# Fitting a minibinder to a bacterial methionine sulfoxide reductase

A surface that mixes greasy rings with charged groups poses a double problem: a binder must cover the nonpolar parts without leaving buried polar atoms unpartnered. The site studied here, on a bacterial peptide-methionine (R)-S-oxide reductase, was such a surface.

Target sequence: MKRRTFLDRLVGLAVLPLTLTELPLASAAVDSNSIEFLQANWRNLLSVSATIATDTTPLELDLKKWRNRLSPEAFNVLFEEATERPFSSDLNEEKRSGIFVCRACHLPLFSSEMKYDSGTGWPSFFVNIPGHLKTKNDFKLIWPRTEYHCVKCGGHQGHVFKDGPKPTGDRWCNNGVALRFIPAD

Starting binder, 66 residues: MSEEERRVRRMVRLTLRILRKHGLSREYREFKRFVRRLGENLVSESIMDYVSRNLSKKLFKVLGIP

Here is the predicted structure of the unmutated complex.
């Protein structure tokens, strides 16, 4: 499904002085299910008490710090690229509104509105928060996969596939132990 | 022979073997047909895309990988 965006409204503002406040993001004409809307408005689900990373500035790698702060299982996934067993994470069944952040650096990675049940036994998302994940080719198996990790701490999160639901067709398949869920208010 | 060509040949051979070993007969026949259809146009990215779209859930489930 293709959705008209607030770009029509931006055209009207292109001729005005840029001293005005930012353009409205959530007009009544924008379908709340559009990919652009979800990616632009994830902060609407952020608890006022949440402690999150507020920028994407890369951290220096400090494995001693992470080993001390993380469970062995989380550390092995995030920094040794292990994979948790399927159906092992409570996040598979997490249905509340809220935000999924990197377990290590707390950078927001997905919102609850981006999540779906893939039936695979790992938490799955059809889209991500833009700019917060980086991908690379993964040749560990005979089939190349697309790995993704947090841009801030470099922690491995999972792999993305093309067998996901419309509208993206993508399945961001995430280790649940590499995430922390922060419920909305 | 380039490393890419060697990789493609290995990917095809091992994919078919794994599908057969785990009783995925329909997937075996469909993948073999796909390989024949592309012929000389078959590249690693084609196989990656095919697997990601058509095989990843079922095949990776039997292998215990995401």

Every structure and binding effect below came from computational prediction, so each is a plausible guess and none is a measurement.

The binder's first and third helices flanked a target loop running from Leu141 to Pro144. The third helix also lay against target Phe161, Lys162 and Asp163, and a short tail reached target Thr83 and Trp122. Each design was made from the current lead, the best binder up to that point, and compared with it.

## The third helix and the tail

The first replacement was Ser56→His. This third-helix serine had rested against target Phe161 and hydrogen-bonded to Asp163. Set against the starting design, the variant was predicted to be a weaker binder, and it was dropped. It could not be placed reliably on the target. A bulky ring probably did not fit where a small hydroxyl had served.

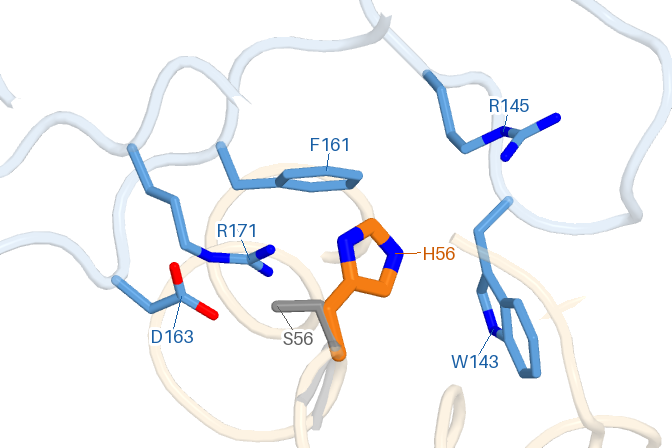
Ser56→His near target Phe161 and Asp163, with the old side chain in gray, the new one in orange and target residues in blue. Here and below, any dashes link polar atoms that lie close in one sampled model; the text goes by what most predictions agree on, which may be fewer bonds.

Pro66→His changed the end of the tail, where proline had touched target Thr83 and Trp122. With this replacement, predicted affinity climbed, and the design became the current lead. Histidine kept both contacts, reached target Cys173 and hydrogen-bonded to Asn175, while its backbone bonded to Arg145 and His159. The backbone of binder Lys57 also gained a bond to target Asp163. A ring that can both pack and hydrogen-bond apparently suited this partly polar pocket.

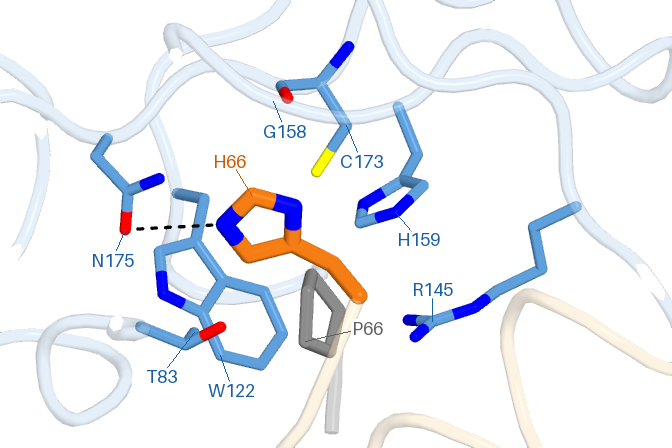
Pro66→His among target Thr83, Trp122, Arg145, His159, Cys173 and Asn175.

Met48→Leu/Arg53→Leu/Ser56→Pro/Leu63→Val altered the third helix along its length. On the target, Met48 had touched Pro144, Arg53 had lain against the like-charged Lys162, Ser56 had met Phe161 and Asp163, and Leu63 had covered Trp143. Binding came out as likely far looser than the current lead's, with no dependable pose. Proline within a helix is a natural suspect because it breaks backbone hydrogen bonding, but no replacement could be blamed individually.

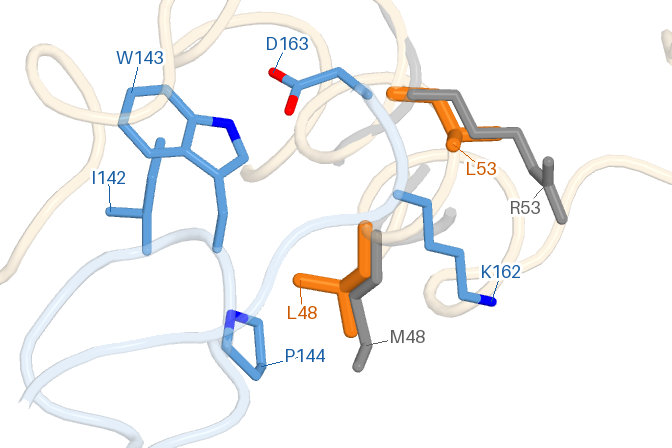
Met48→Leu and Arg53→Leu, overlaid on the earlier design's pose near target Trp143, Pro144 and Lys162.

## The first helix

Glu3→Arg reversed a charge near the binder's N-terminus, where glutamate had made no lasting target contact. The variant was predicted to bind about as well as the current lead, which stayed in place. Arginine found no partner either, presumably leaving the charge to the solvent.

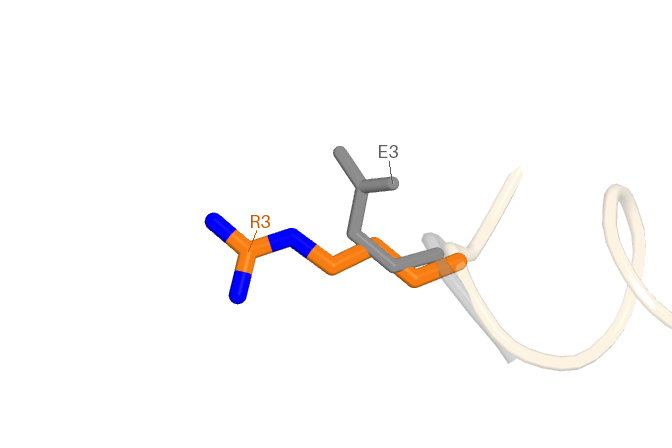
Glu3→Arg, with no target residue close enough to be drawn.

Leu14→Ala shortened a side chain that had leaned on target Ile142. Modelled affinity was preserved, and the replacement was not kept. Alanine only grazed Ile142, while binder Met11 picked up a contact with target Trp143. Either the leucine had contributed little or its neighbour made up the difference.

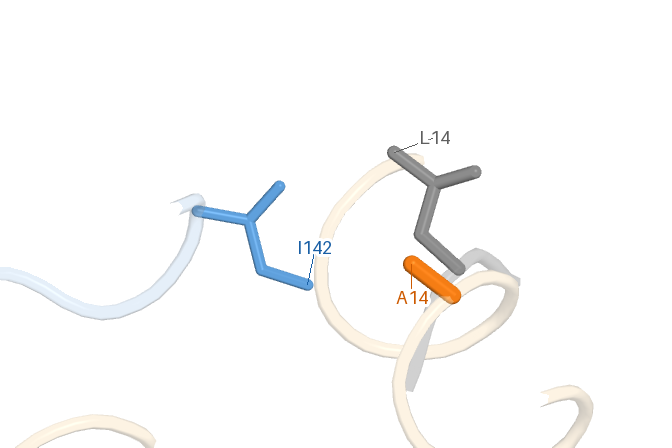
Leu14→Ala beside target Ile142.

## Around the target's tryptophan loop and lysine

Phe60→Ile replaced a third-helix ring that had nestled among target Leu141, Trp143, Arg145 and Phe161. The result was likely a looser binder than the current lead. Isoleucine touched target Thr120 and Trp122 instead. Binder Ser56 and Lys57 lost their hydrogen bonds to target Asp163, and binder His66 lost its bond to Asn175. A shorter, branched side chain probably could not fill the flat ring's place, unsettling the neighbouring contacts.

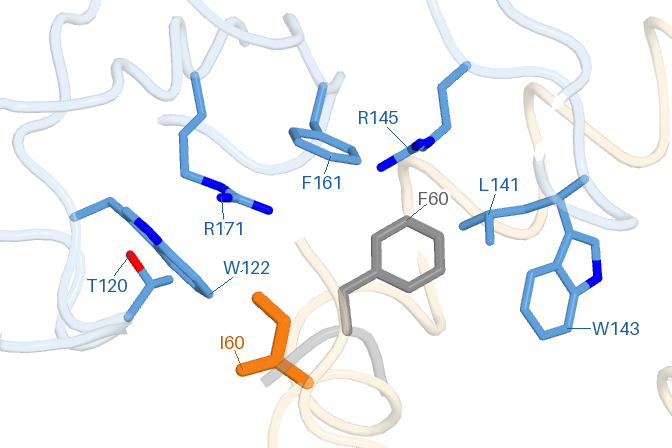
Phe60→Ile with target Thr120, Trp122, Leu141, Trp143, Arg145 and Phe161.

Phe60→Tyr added a hydroxyl to the same ring in the same cluster. Against the current lead, this variant was predicted to bind more weakly. Tyrosine kept all of phenylalanine's partners, and only the backbone bond from binder Lys57 to target Asp163 disappeared. The contacts explained little, though burying a hydroxyl without a partner may have been costly. Phenylalanine stayed.

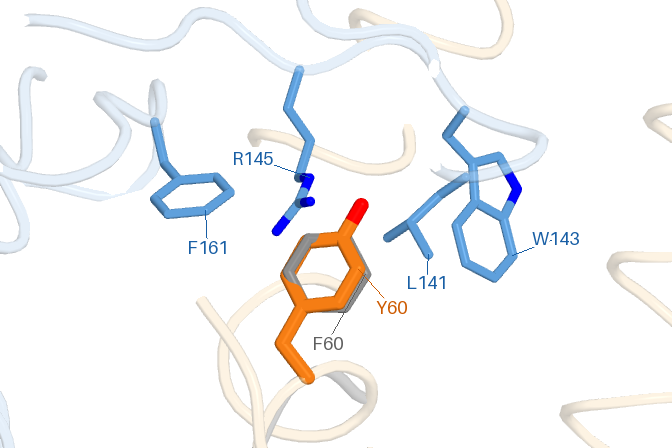
Phe60→Tyr among target Leu141, Trp143, Arg145 and Phe161.

Met48→Tyr/Val51→Ala/Phe60→Tyr/His66→Met spanned the third helix and tail. Met48 had touched target Pro144, Val51 had touched Trp143, Phe60 had filled its cluster, and His66 had occupied the pocket by Trp122. Predicted affinity slipped, and the set was discarded. Tyr48 added contact with target Arg145 and hydrogen bonds to Thr146, while Ala51 and Tyr60 kept their predecessors' partners. Met66 held the backbone bonds but only packed against target Asn175, and the Lys57 backbone bond was lost again. Tyr60 had already been unfavorable alone and could account for the decline, leaving the other replacements unresolved.

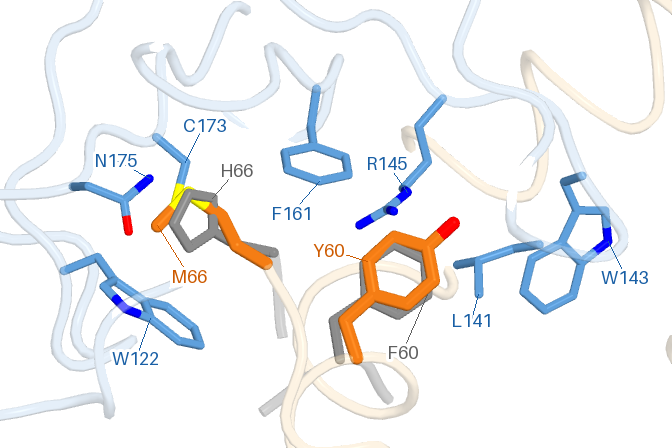
His66→Met and Phe60→Tyr near target Trp122, Trp143, Arg145, Phe161, Cys173 and Asn175.

Asp49→Trp replaced the third-helix carboxylate that had formed a salt bridge with target Lys162. This binder was likely far looser than the current lead and went no further. Tryptophan made no stable contact, binder Arg53 left target Lys162, and the Lys57 backbone bond vanished, although binder Ser56 gained a bond to target Arg171. The aspartate had probably both anchored the lysine and offset the positive charge of Arg53 beside it.

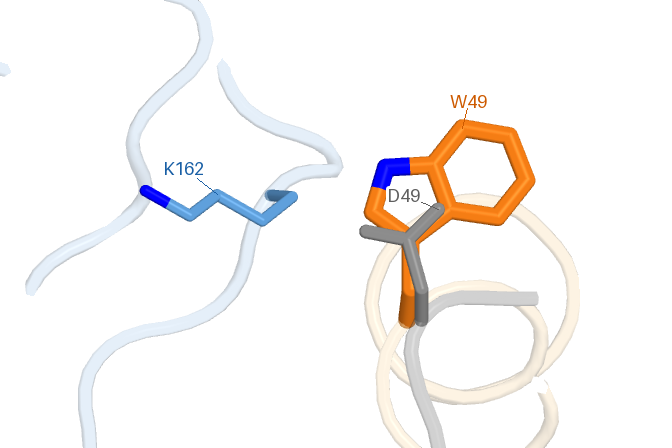
Asp49→Trp beside target Lys162.

## The tail and the flanking helices

Arg53→Trp/Ser56→Lys/Ile65→Tyr/His66→Phe came as a set. Arg53 had contacted target Lys162, Ser56 had bonded to Asp163, Ile65 had rested on Leu141, and His66 had bonded to Asn175. The variant was predicted to be a far weaker binder than the current lead and was set aside. No trustworthy pose emerged. Added bulk and the removal of hydrogen-bonding partners were plausible causes, but they could not be separated.

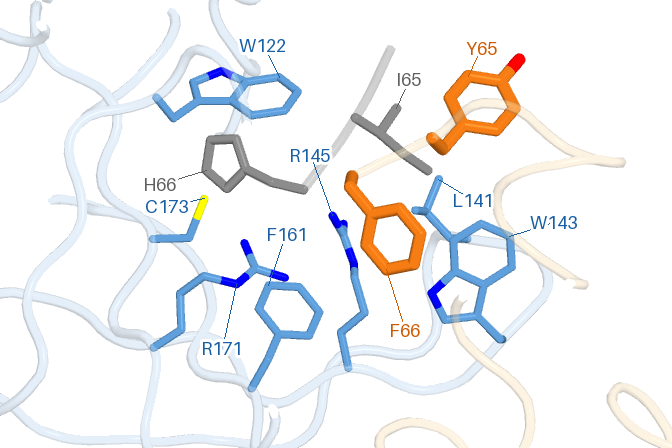
His66→Phe and Ile65→Tyr near target Trp122, Leu141, Trp143, Arg145 and Cys173.

Ile65→Val trimmed one carbon from the tail residue that had rested on target Leu141. Computed affinity rose, making this design the current lead. Valine merely brushed target Thr83, Trp122, Leu141 and Arg145. Binder Met11 gained contact with target Trp143, and the Lys57 backbone bond was lost, so that bond was evidently dispensable. The contacts gave no clear reason for the gain; perhaps a smaller residue let the tail settle more easily.

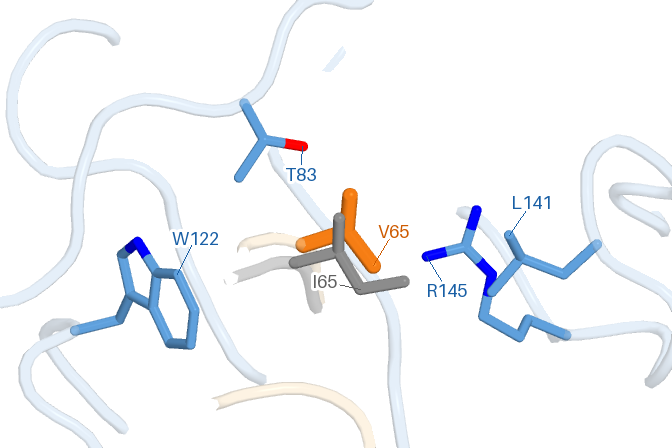
Ile65→Val near target Thr83, Trp122, Leu141 and Arg145.

Arg7→Tyr/Val12→Ile/Leu14→Lys/Lys61→Ser mostly concerned the first helix. In the current lead, Arg7 and Val12 had no persistent partners, Leu14 touched target Ile142, and Lys61, on the third helix, touched target Phe87. The combination was likely a tighter binder, and it took over as the current lead. Tyr7 packed against target Ile142 and hydrogen-bonded to its backbone, Lys14 lay against Trp143, and Ile12 and Ser61 stayed free of the target. Binder Met11 added contact with Ile142, Met48 added Trp143, and the Lys57 backbone bond returned, though Thr15 stopped packing on Trp143. A closer grip on the target loop may have been responsible, but no single replacement could be credited.

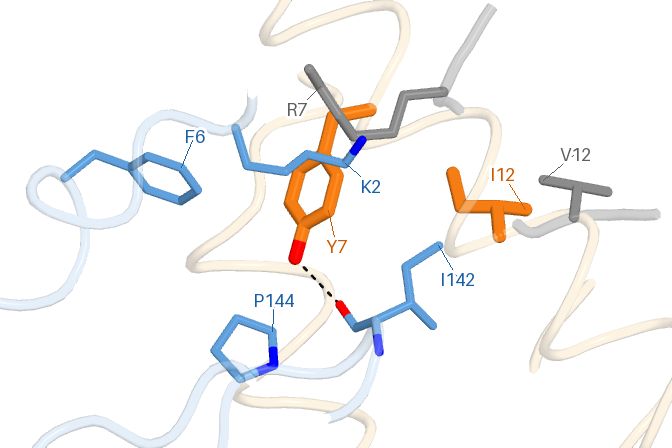
Arg7→Tyr and Val12→Ile near target Lys2, Phe6, Ile142 and Pro144.

Glu3→Arg was then tried on this background, where the glutamate still lacked a steady partner. The variant was predicted to be equivalent to the current lead and was not adopted. Arginine again made no lasting contact, suggesting that either charge was acceptable here.

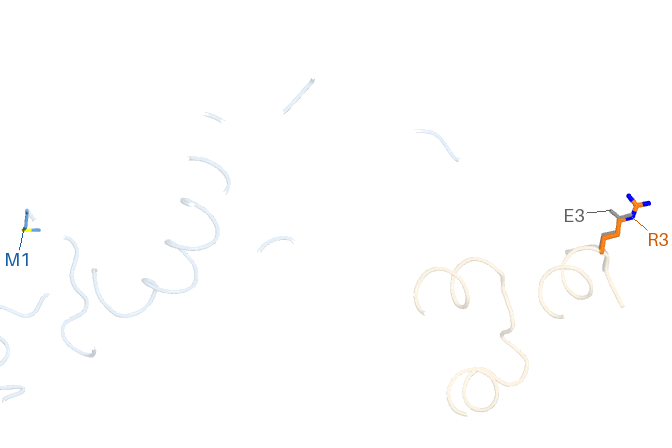
Glu3→Arg near target Met1.

His66→Tyr enlarged the terminal ring. Histidine had by now been packing against target Thr83, Trp122, Gly158 and Cys173, and bonding to Arg145, His159, Asn175 and the Cys173 backbone. Predicted affinity fell steeply, so histidine remained. Tyrosine still touched Trp122 and Cys173 but shifted toward Thr120 and Phe161, and of the hydrogen bonds only the one to Arg145 survived. Binder Lys14 gained target Ile142, while Met48 lost Trp143. The pocket seemed to need histidine's compact shape and ring nitrogens, which a longer aromatic could not supply.

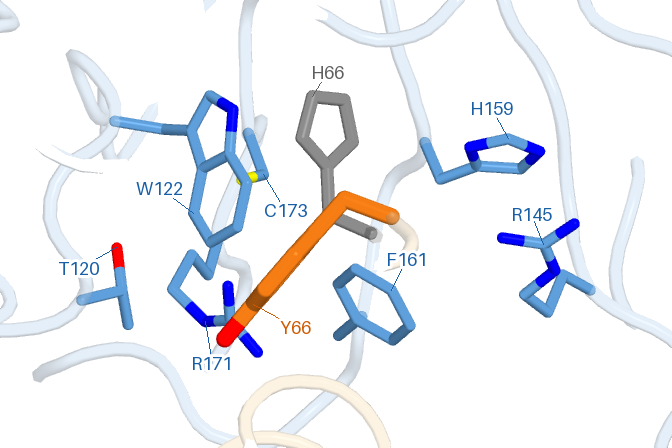
His66→Tyr with target Thr120, Trp122, Arg145, His159, Phe161 and Cys173.

## The second helix and positions along the others

Leu38→Asn made a second-helix position polar; the leucine had no regular contact with the target. Binding was likely on par with the current lead, which was retained. Asparagine also stayed clear of the target, consistent with a position outside the interface.

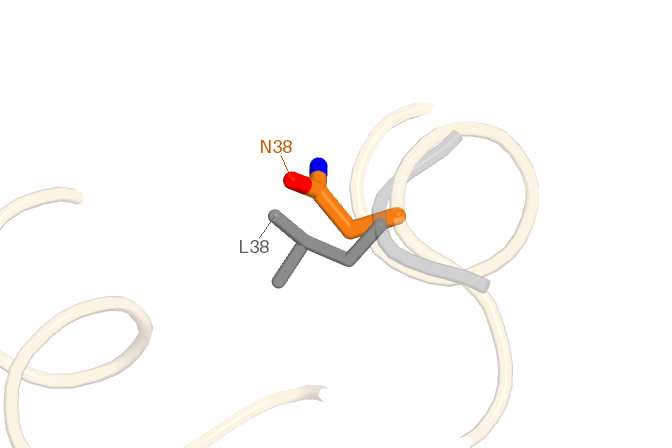
Leu38→Asn, with no target residue near enough to be shown.

Glu4→Ile/Glu45→Arg/Val51→Ala/Leu63→Ala involved the first and third helices. Neither glutamate had held a target contact, whereas Val51 and Leu63 had both pressed on target Trp143. The variant was predicted to bind far more weakly than the current lead, and it had no reliable pose. Thinning the cover around Trp143 was a plausible cause, although Ala51 had kept that contact in an earlier combination and the charge changes could also have mattered.

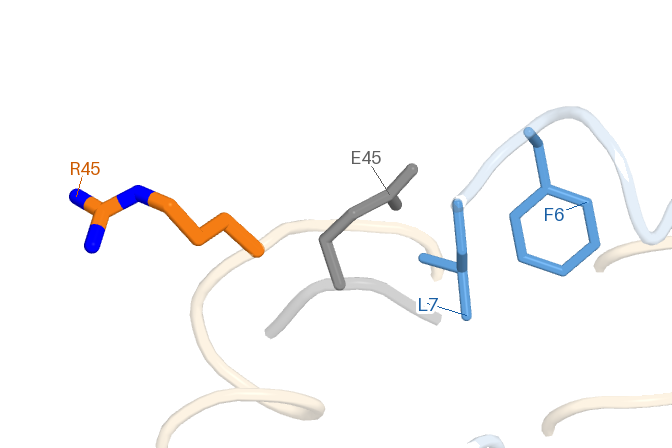
Glu45→Arg, overlaid on the earlier design's pose near target Phe6 and Leu7.

## What this surface asks of a binder

The best design carried Arg7→Tyr/Val12→Ile/Leu14→Lys/Lys61→Ser/Ile65→Val/Pro66→His. It was predicted to bind far better than the starting design, with a confidently modelled interface.

Final sequence: MSEEERYVRRMIRKTLRILRKHGLSREYREFKRFVRRLGENLVSESIMDYVSRNLSKKLFSVLGVH

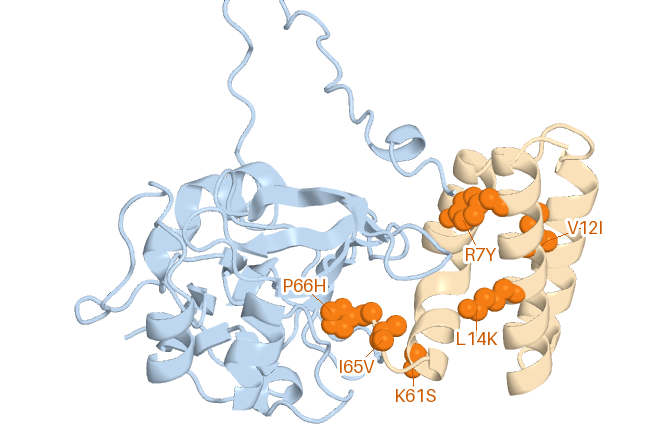
The final complex, with the target in pale blue, the binder in pale orange and side chains that differ from the start as orange spheres.

The predictions favored enclosing target Trp143 with largely nonpolar side chains: binder Met11, Ile18, Met48, Val51, Leu59, Phe60 and Leu63, joined by the chain of Lys14 and a hydrogen bond from Thr15. Position 60 did best with phenylalanine. Tyr7 extended the grip to target Ile142, though it was tested only in combination.

Along the polar edge, they favored an acid at binder position 49 facing target Lys162 and a small hydrogen-bonding residue at 56 facing Asp163, with Ser52 bonding to the target backbone nearby. In the tail, they preferred valine to isoleucine at 65, and histidine at 66 to match the pocket formed by target Trp122, Cys173 and Asn175. Binder positions 3, 14 and 38 tolerated the changes tried.

The predictions argued against removing the salt bridge, adding bulk at 56, swapping Phe60 for isoleucine or tyrosine, or putting tyrosine at 66. Every design that changed several of the third helix's contact residues at once also came out worse.